Interviewer: The target is a DUF6970 domain-containing protein from Bacteroidota, with this sequence: MLLLILQSQSCNKERPVRVPGCIQDKIEAIQQFPKYNPPATVRRYLYRNNYVYLFSSDCCDQFNYVYDKNCAIICAPSGGISGKGDGRCSNFFTVATEETLIWQDTR

The starting minibinder is: QSIFEQIYNRGKRYYEFYKKKAKEKGLSTEEIEKQFKIFKKELEEIKKLGASKEVKKELAMKLVKKFMKYILKNQ

The predicted pose of the binder on its target:
């Protein structure tokens, strides 16, 4: 009988994803306000060869902004009245890859 | 859930969060309660206007932002 692997490989799955300091600061700032509905999330994507960070907004037709590693706004690919964002990156979810949940508000 | 319900619930979440914080600090909640009553009343008045839904939404969003800014200023 061939036992391929009994090695524990959990280490990589449990390592925290490193984020730029300003992105961590934004996450911390969210927690100083009332909990969002739906709960806030931050997702990292690979977009145009750079890691970028999508922040979900609180309710009521707000834009969901994507930030670069320096916390400059790139675009809003979703949210707003139409739900289609600000029109600056309508193909974001088609071309972006490596979606990674960085943080979710669990309060 | 309608946009007016969402806007009301957002204002209510801010109200409840900061009222709880004031109580934990032993501070009066009287002014926060007064402002929340005004917010609720003015939101109902907006819903009754003879304007388009889009105009009413804009007014309601301005109202809840005003209320949230009040709360944040007074923390």
């Amino acid at each position: 009988m061939l036992l391929l692997i009994l090695q524990s490989q959990s280490c990589n799955k449990e390592r925290p994803v490193r984020v730029p300091g300003c992105i961590q600061d934004k996450i911390e700032a969210i927690q100083q306000f009332p909990k969002y509905n739906p709960p806030a999330t931050v997702r990292r994507y690979l977009y145009r060869n750079n890691y970028v960070y999508l922040f979900s907004s609180d309710c009521c037709d707000q834009f969901n902004y994507v930030y670069d590693k320096n916390c400059a706004i790139i675009c809003a690919p979703s949210g707003g009245i139409s739900g289609k964002g600000d029109g600056r990156c309508s193909n974001f979810f088609t071309v972006a890859t490596e979606e990674t949940l960085i943080w979710q508000d669990t309060r | 859930q309608s946009i007016f319900e969402q806007i009301y619930n957002r204002g209510k979440r801010y109200y409840e969060f900061y009222k709880k914080k004031a109580k934990e600090k032993g501070l009066s909640t009287e002014e926060i309660e007064k402002q929340f009553k005004i917010f609720k009343k003015e939101l109902e008045e907006i819903k009754k206007l003879g304007a388009s839904k889009e105009v009413k939404k804009e007014l309601a969003m301005k109202l809840v932002k005003k209320f949230m800014k009040y709360i944040l200023k007074n923390q």

The structures and binding effects discussed are model predictions, so experiments might show something different.

What happens with R13A+F17E+M61V?

Designer: In binder helix 1, R13 forms a salt bridge with target D58, hydrogen-bonds to the K35 backbone and touches N37, while F17 rests against target F33 and P34. M61, in helix 3, meets target C60. The variant ranks far worse, and we keep the start as the template. No reliable binding arrangement emerges, so the loss cannot be traced to one swap.

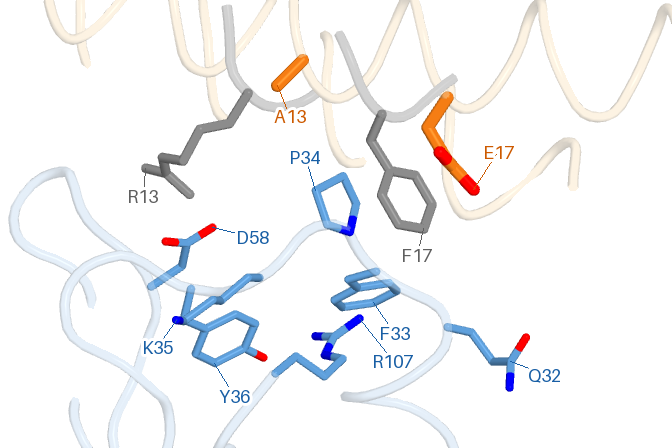
R13A and F17E near target F33, P34, K35 and D58, with old side chains gray, new ones orange and target residues blue. These views use one predicted model apiece and draw its polar contacts as dashes; the text follows the consensus of the predictions, so the two can differ.

Interviewer: And K57R+M61K+L63A?

Designer: All are in helix 3. K57 pairs with target D61, M61 touches target C60, and L63 has no lasting contact. This step is expected to enhance affinity greatly and becomes the template. Both R57 and K61 form salt bridges with target D61, while A63 stays out of contact. A second positive charge plausibly suits that acid, even though binder E58 now sits near it and binder R10 loses a hydrogen bond to the target C59 backbone.

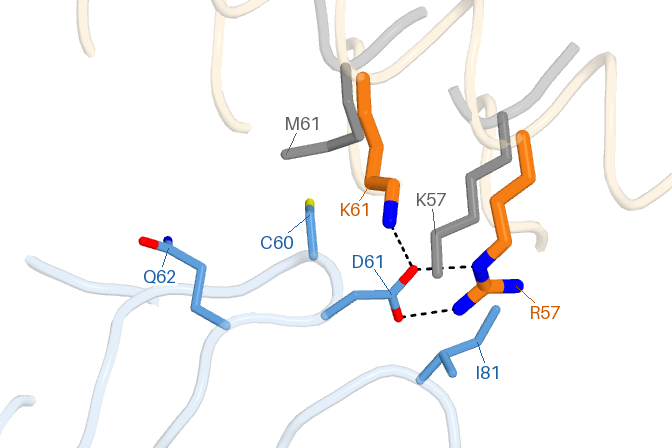
K57R and M61K beside target C60, D61, Q62 and I81.

Interviewer: What about I7V+K61L?

Designer: I7, in helix 1, leans on target C60, and K61 pairs with target D61. The calculation disfavors the change, so the template stays. V7 only grazes C60, and L61 touches target C60 and D61 without a charge to offer. Either loss could matter, and the return of binder R10's backbone hydrogen bond does not compensate.

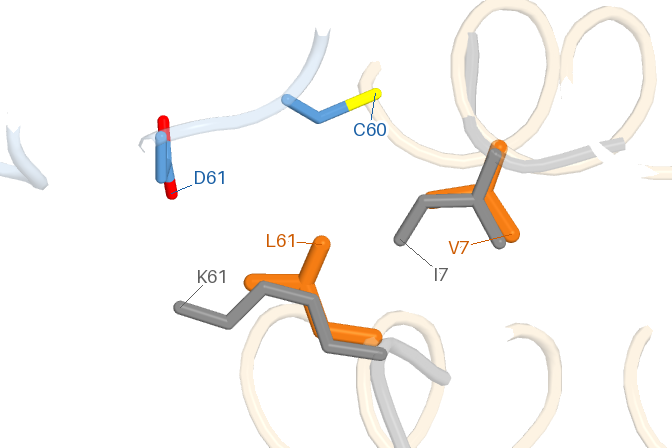
K61L and I7V with target C60 and D61.

Interviewer: How does Y18F+M68I fare?

Designer: Y18, in helix 1, touches target P34, while M68, in helix 3, has no consistent partner. The pair is predicted to be advantageous and is carried into the template. F18 reaches both target F33 and P34, and I68 remains off the interface. Dropping the hydroxyl may help the ring settle against this nonpolar patch, though I68 could contribute indirectly.

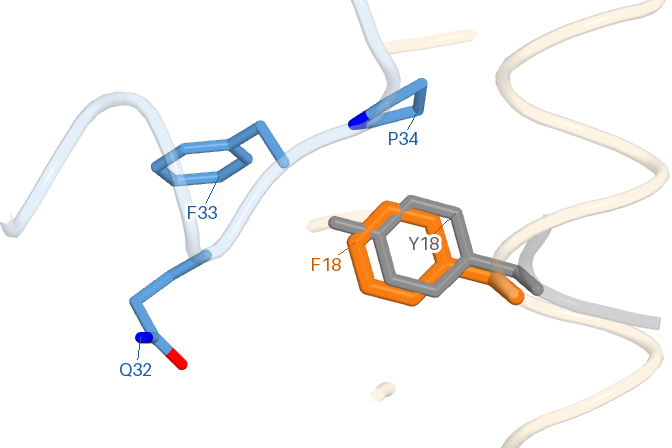
Y18F beside target Q32, F33 and P34.

Interviewer: What does R57E+K61Q do?

Designer: It replaces both binder residues that form salt bridges with target D61. The variant is predicted to bind worse and is set aside. E57 loses steady contact, while Q61 hydrogen-bonds to target D61 and the C60 backbone. Neutral hydrogen bonds apparently do not replace the two charge pairs.

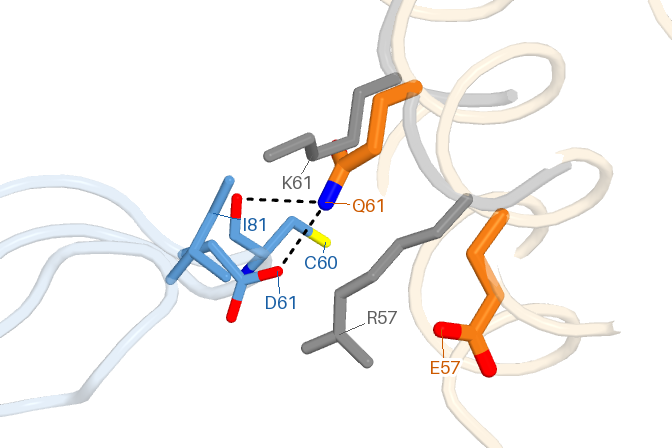
K61Q and R57E near target C60, D61 and I81.

Interviewer: And R57K+K61M?

Designer: That returns the same two partners of target D61 to their starting identities. It ranks worse than the template. K57 keeps a salt bridge, but M61 lies against target C60 instead. Since binder A63 is retained, this suggests that the swaps at 57 and 61 contributed to the earlier gain.

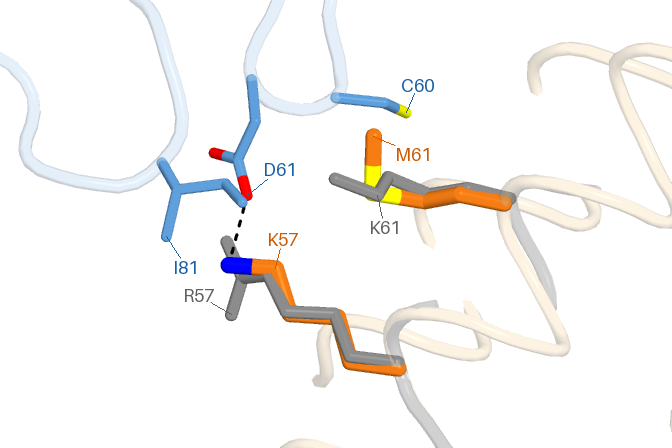
K61M and R57K near target C60, D61 and I81.

Interviewer: What comes of R10H+Y14K+K21Q?

Designer: These lie along helix 1. R10 pairs with target D58 and touches C59, Y14 rests on target P34, and K21 just brushes target Q32. The combination is predicted to be severely damaging. The binder cannot be placed with confidence, so its new contacts are unknown. Removing a salt bridge and an aromatic contact together is a plausible cause.

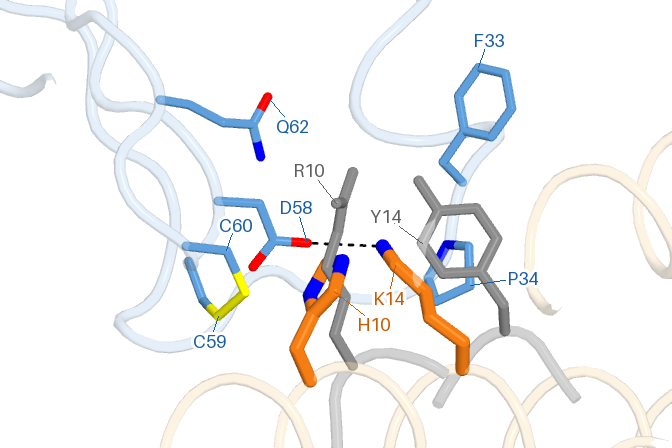
R10H and Y14K with target P34, D58, C59 and C60.

Interviewer: Suppose the step is R10H+R57I?

Designer: The binder's R10 and R57 pair with target D58 and D61, respectively. This ranks far worse. H10 still hydrogen-bonds to D58 and touches target C59 and C60, but I57 finds no stable partner. Each acid loses a salt bridge, which probably explains the drop, although the two costs cannot be separated.

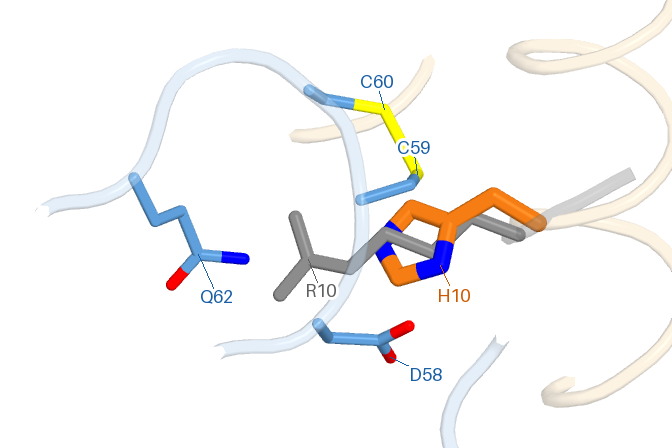
R10H beside target D58, C59, C60 and Q62.

Interviewer: How about F17Y+K61Q?

Designer: In the template, F17 lies across target Q32, F33 and P34, and K61 pairs with target D61. The calculation strongly disfavors this step. Y17 keeps F33 and P34 but loses Q32, and Q61 trades the salt bridge for hydrogen bonds. Binder R10 also fits less closely against target D58. Either swap might be responsible.

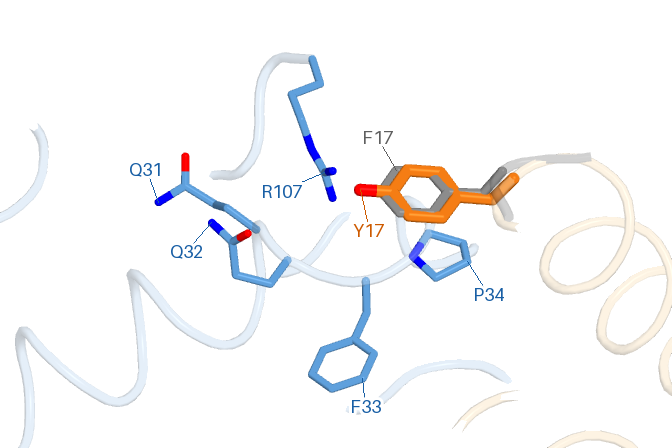
F17Y with target Q32, F33 and P34.

Interviewer: And F17Y+R57E+K61Q?

Designer: This alters the ring over target Q32, F33 and P34 along with both partners of target D61. It is predicted to bind far worse than the template. The contacts resemble those of the previous step, with E57 also disengaged. Because R57E+K61Q alone does less harm, F17Y appears to carry its own cost, perhaps because the site accommodates a hydroxyl poorly.

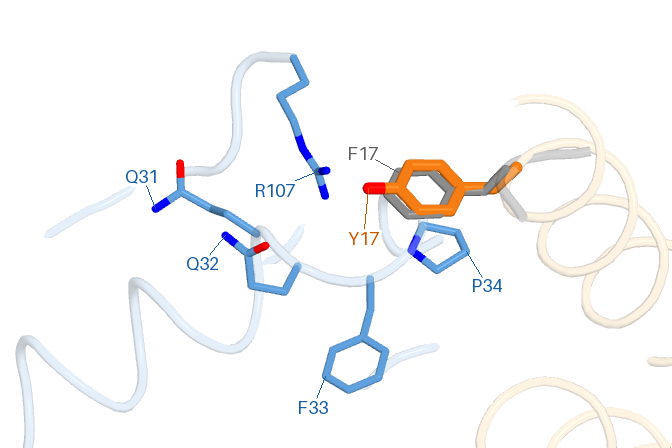
F17Y near target Q31, Q32, F33, P34 and R107.

Interviewer: What is the prediction for R10I+F18Y+E58V?

Designer: R10 engages target D58 and C59, F18 touches target F33 and P34, and binder E58, in helix 3, sits near the similarly charged target D61. These swaps are expected to reduce affinity sharply. There is no dependable pose to inspect. Any relief of repulsion seems outweighed by losing the arginine, restoring the hydroxyl, or both.

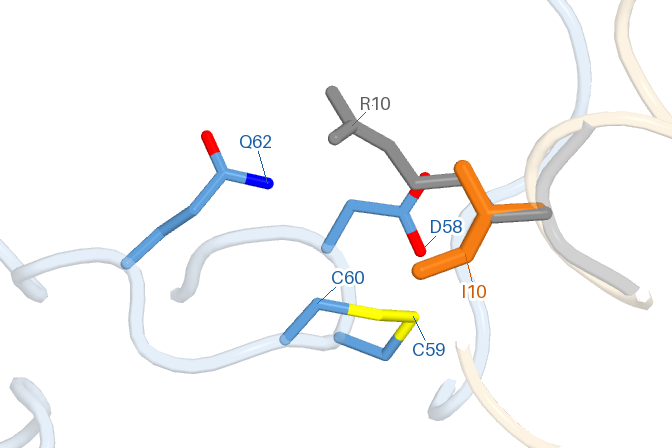
R10I, laid onto the template's pose, near target D58, C59 and C60.

Interviewer: Where does Q6I+Y14L land?

Designer: Q6, in helix 1, skims target C59 and C60, while Y14 sits against target P34. The variant ranks far worse, and its placement is uncertain. Aromatic rings often stack well on proline, so leucine may be a poor substitute, but Q6I could share the blame.

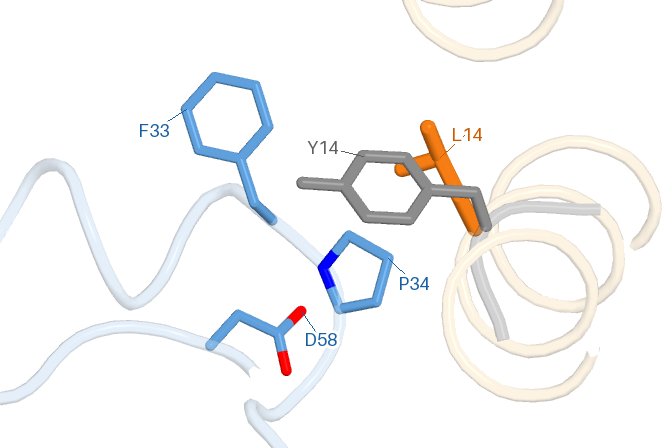
Y14L, laid onto the template's pose, near target F33, P34 and D58.

Interviewer: What about I7Y+F17T?

Designer: I7 contacts target C60, and F17 spans target Q32, F33 and P34. The step is predicted to be very damaging. T17 reaches only P34. Y7 gains hydrogen bonds to target D61 and the C60 backbone, but binder K61 exchanges its salt bridge for a hydrogen bond to the D61 backbone. The added contacts apparently cannot make up for the lost ring and charge pair.

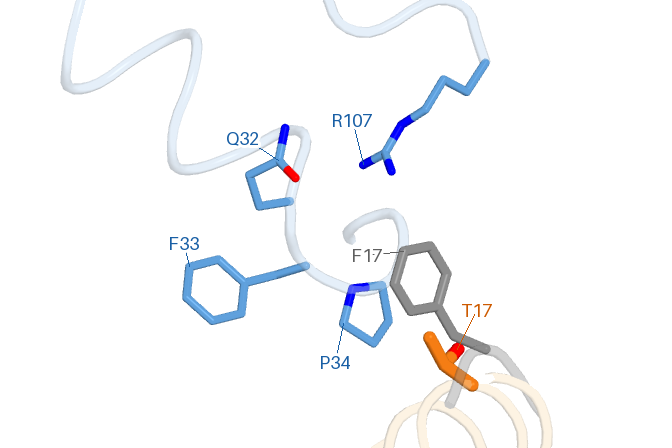
F17T beside target Q32, F33 and P34.

Interviewer: And F4Y+R57K?

Designer: F4, in helix 1, makes no persistent target contact, and R57 pairs with target D61. This is expected to reduce affinity, so the template stands. Y4 remains uninvolved and K57 keeps the salt bridge, so the contacts do not explain the result.

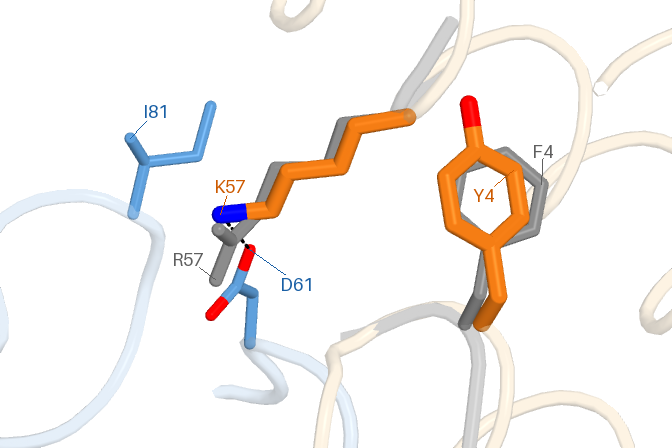
R57K and F4Y, shown with target D61 and I81.

Interviewer: How does F18Y+K61R compare?

Designer: F18 touches target F33 and P34, and K61 pairs with target D61. The variant ranks worse. Y18 holds only P34, binder F17 loses target Q32, and R61 touches D61 without a salt bridge. The hydroxyl may disturb the aromatic cluster, and arginine's geometry may suit this spot less well than lysine's.

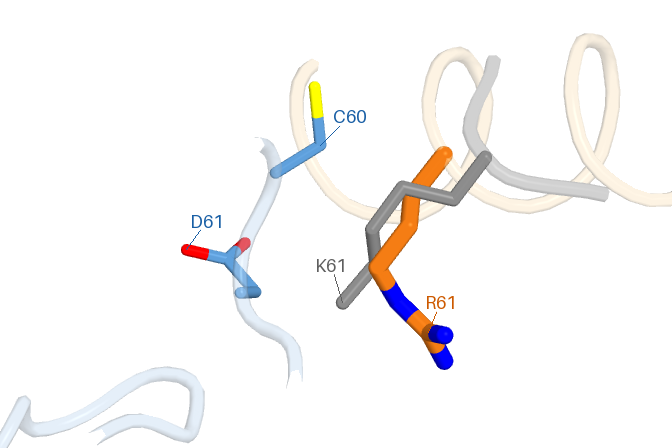
K61R beside target C60 and D61.

Interviewer: What happens with R13Y+Y14M?

Designer: R13 holds target D58 and the K35 backbone, and Y14 lies on target P34. The calculation heavily disfavors the pair and yields no trustworthy arrangement. Tyrosine cannot supply arginine's positive charge, and methionine has no ring to lay against proline, so either could underlie the loss.

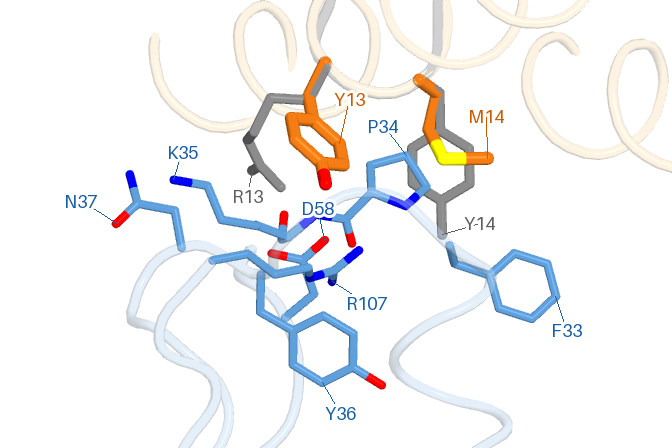
R13Y and Y14M, laid onto the template's pose, near target P34, K35 and D58.

Interviewer: Which design ranks best overall?

Designer: The template carrying K57R+M61K+L63A and Y18F+M68I, which is predicted to bind far better than the start and has a confidently modelled interface. Its sequence is: QSIFEQIYNRGKRYYEFFKKKAKEKGLSTEEIEKQFKIFKKELEEIKKLGASKEVKRELAKKAVKKFIKYILKNQ

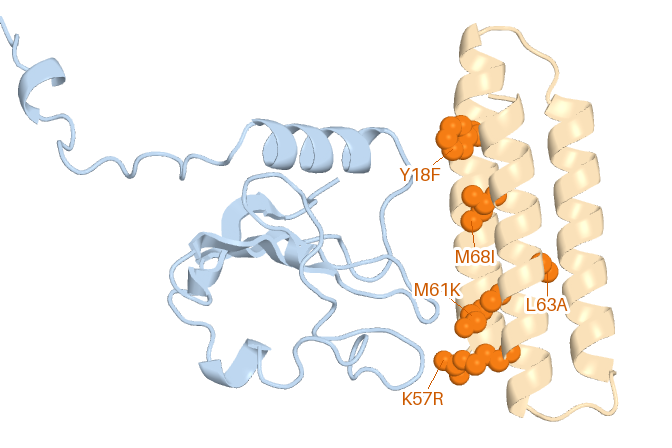
The whole final complex, with the target pale blue, the binder pale orange and side chains that differ from the start as orange spheres.

Interviewer: So what does this target want from a binder?

Designer: The predictions favor two positive side chains at each of two target acids: binder R10 and R13 at D58, and binder R57 and K61 at D61. They also favor aromatic rings over the target's F33 and P34 loop, supplied by binder Y14, F17 and F18, with phenylalanine preferred to tyrosine at 17 and 18. Nonpolar contacts from binder I7 to target C60 and binder L72 to target F33 complete the interface.

They argue against making those charged positions neutral or acidic, replacing the rings with nonaromatic side chains, or trading salt bridges for hydrogen bonds. Even swaps that keep the charge at binder 57 and 61 appear in disfavored variants. Since every step combines swaps, these patterns are better supported than the contribution of any single residue.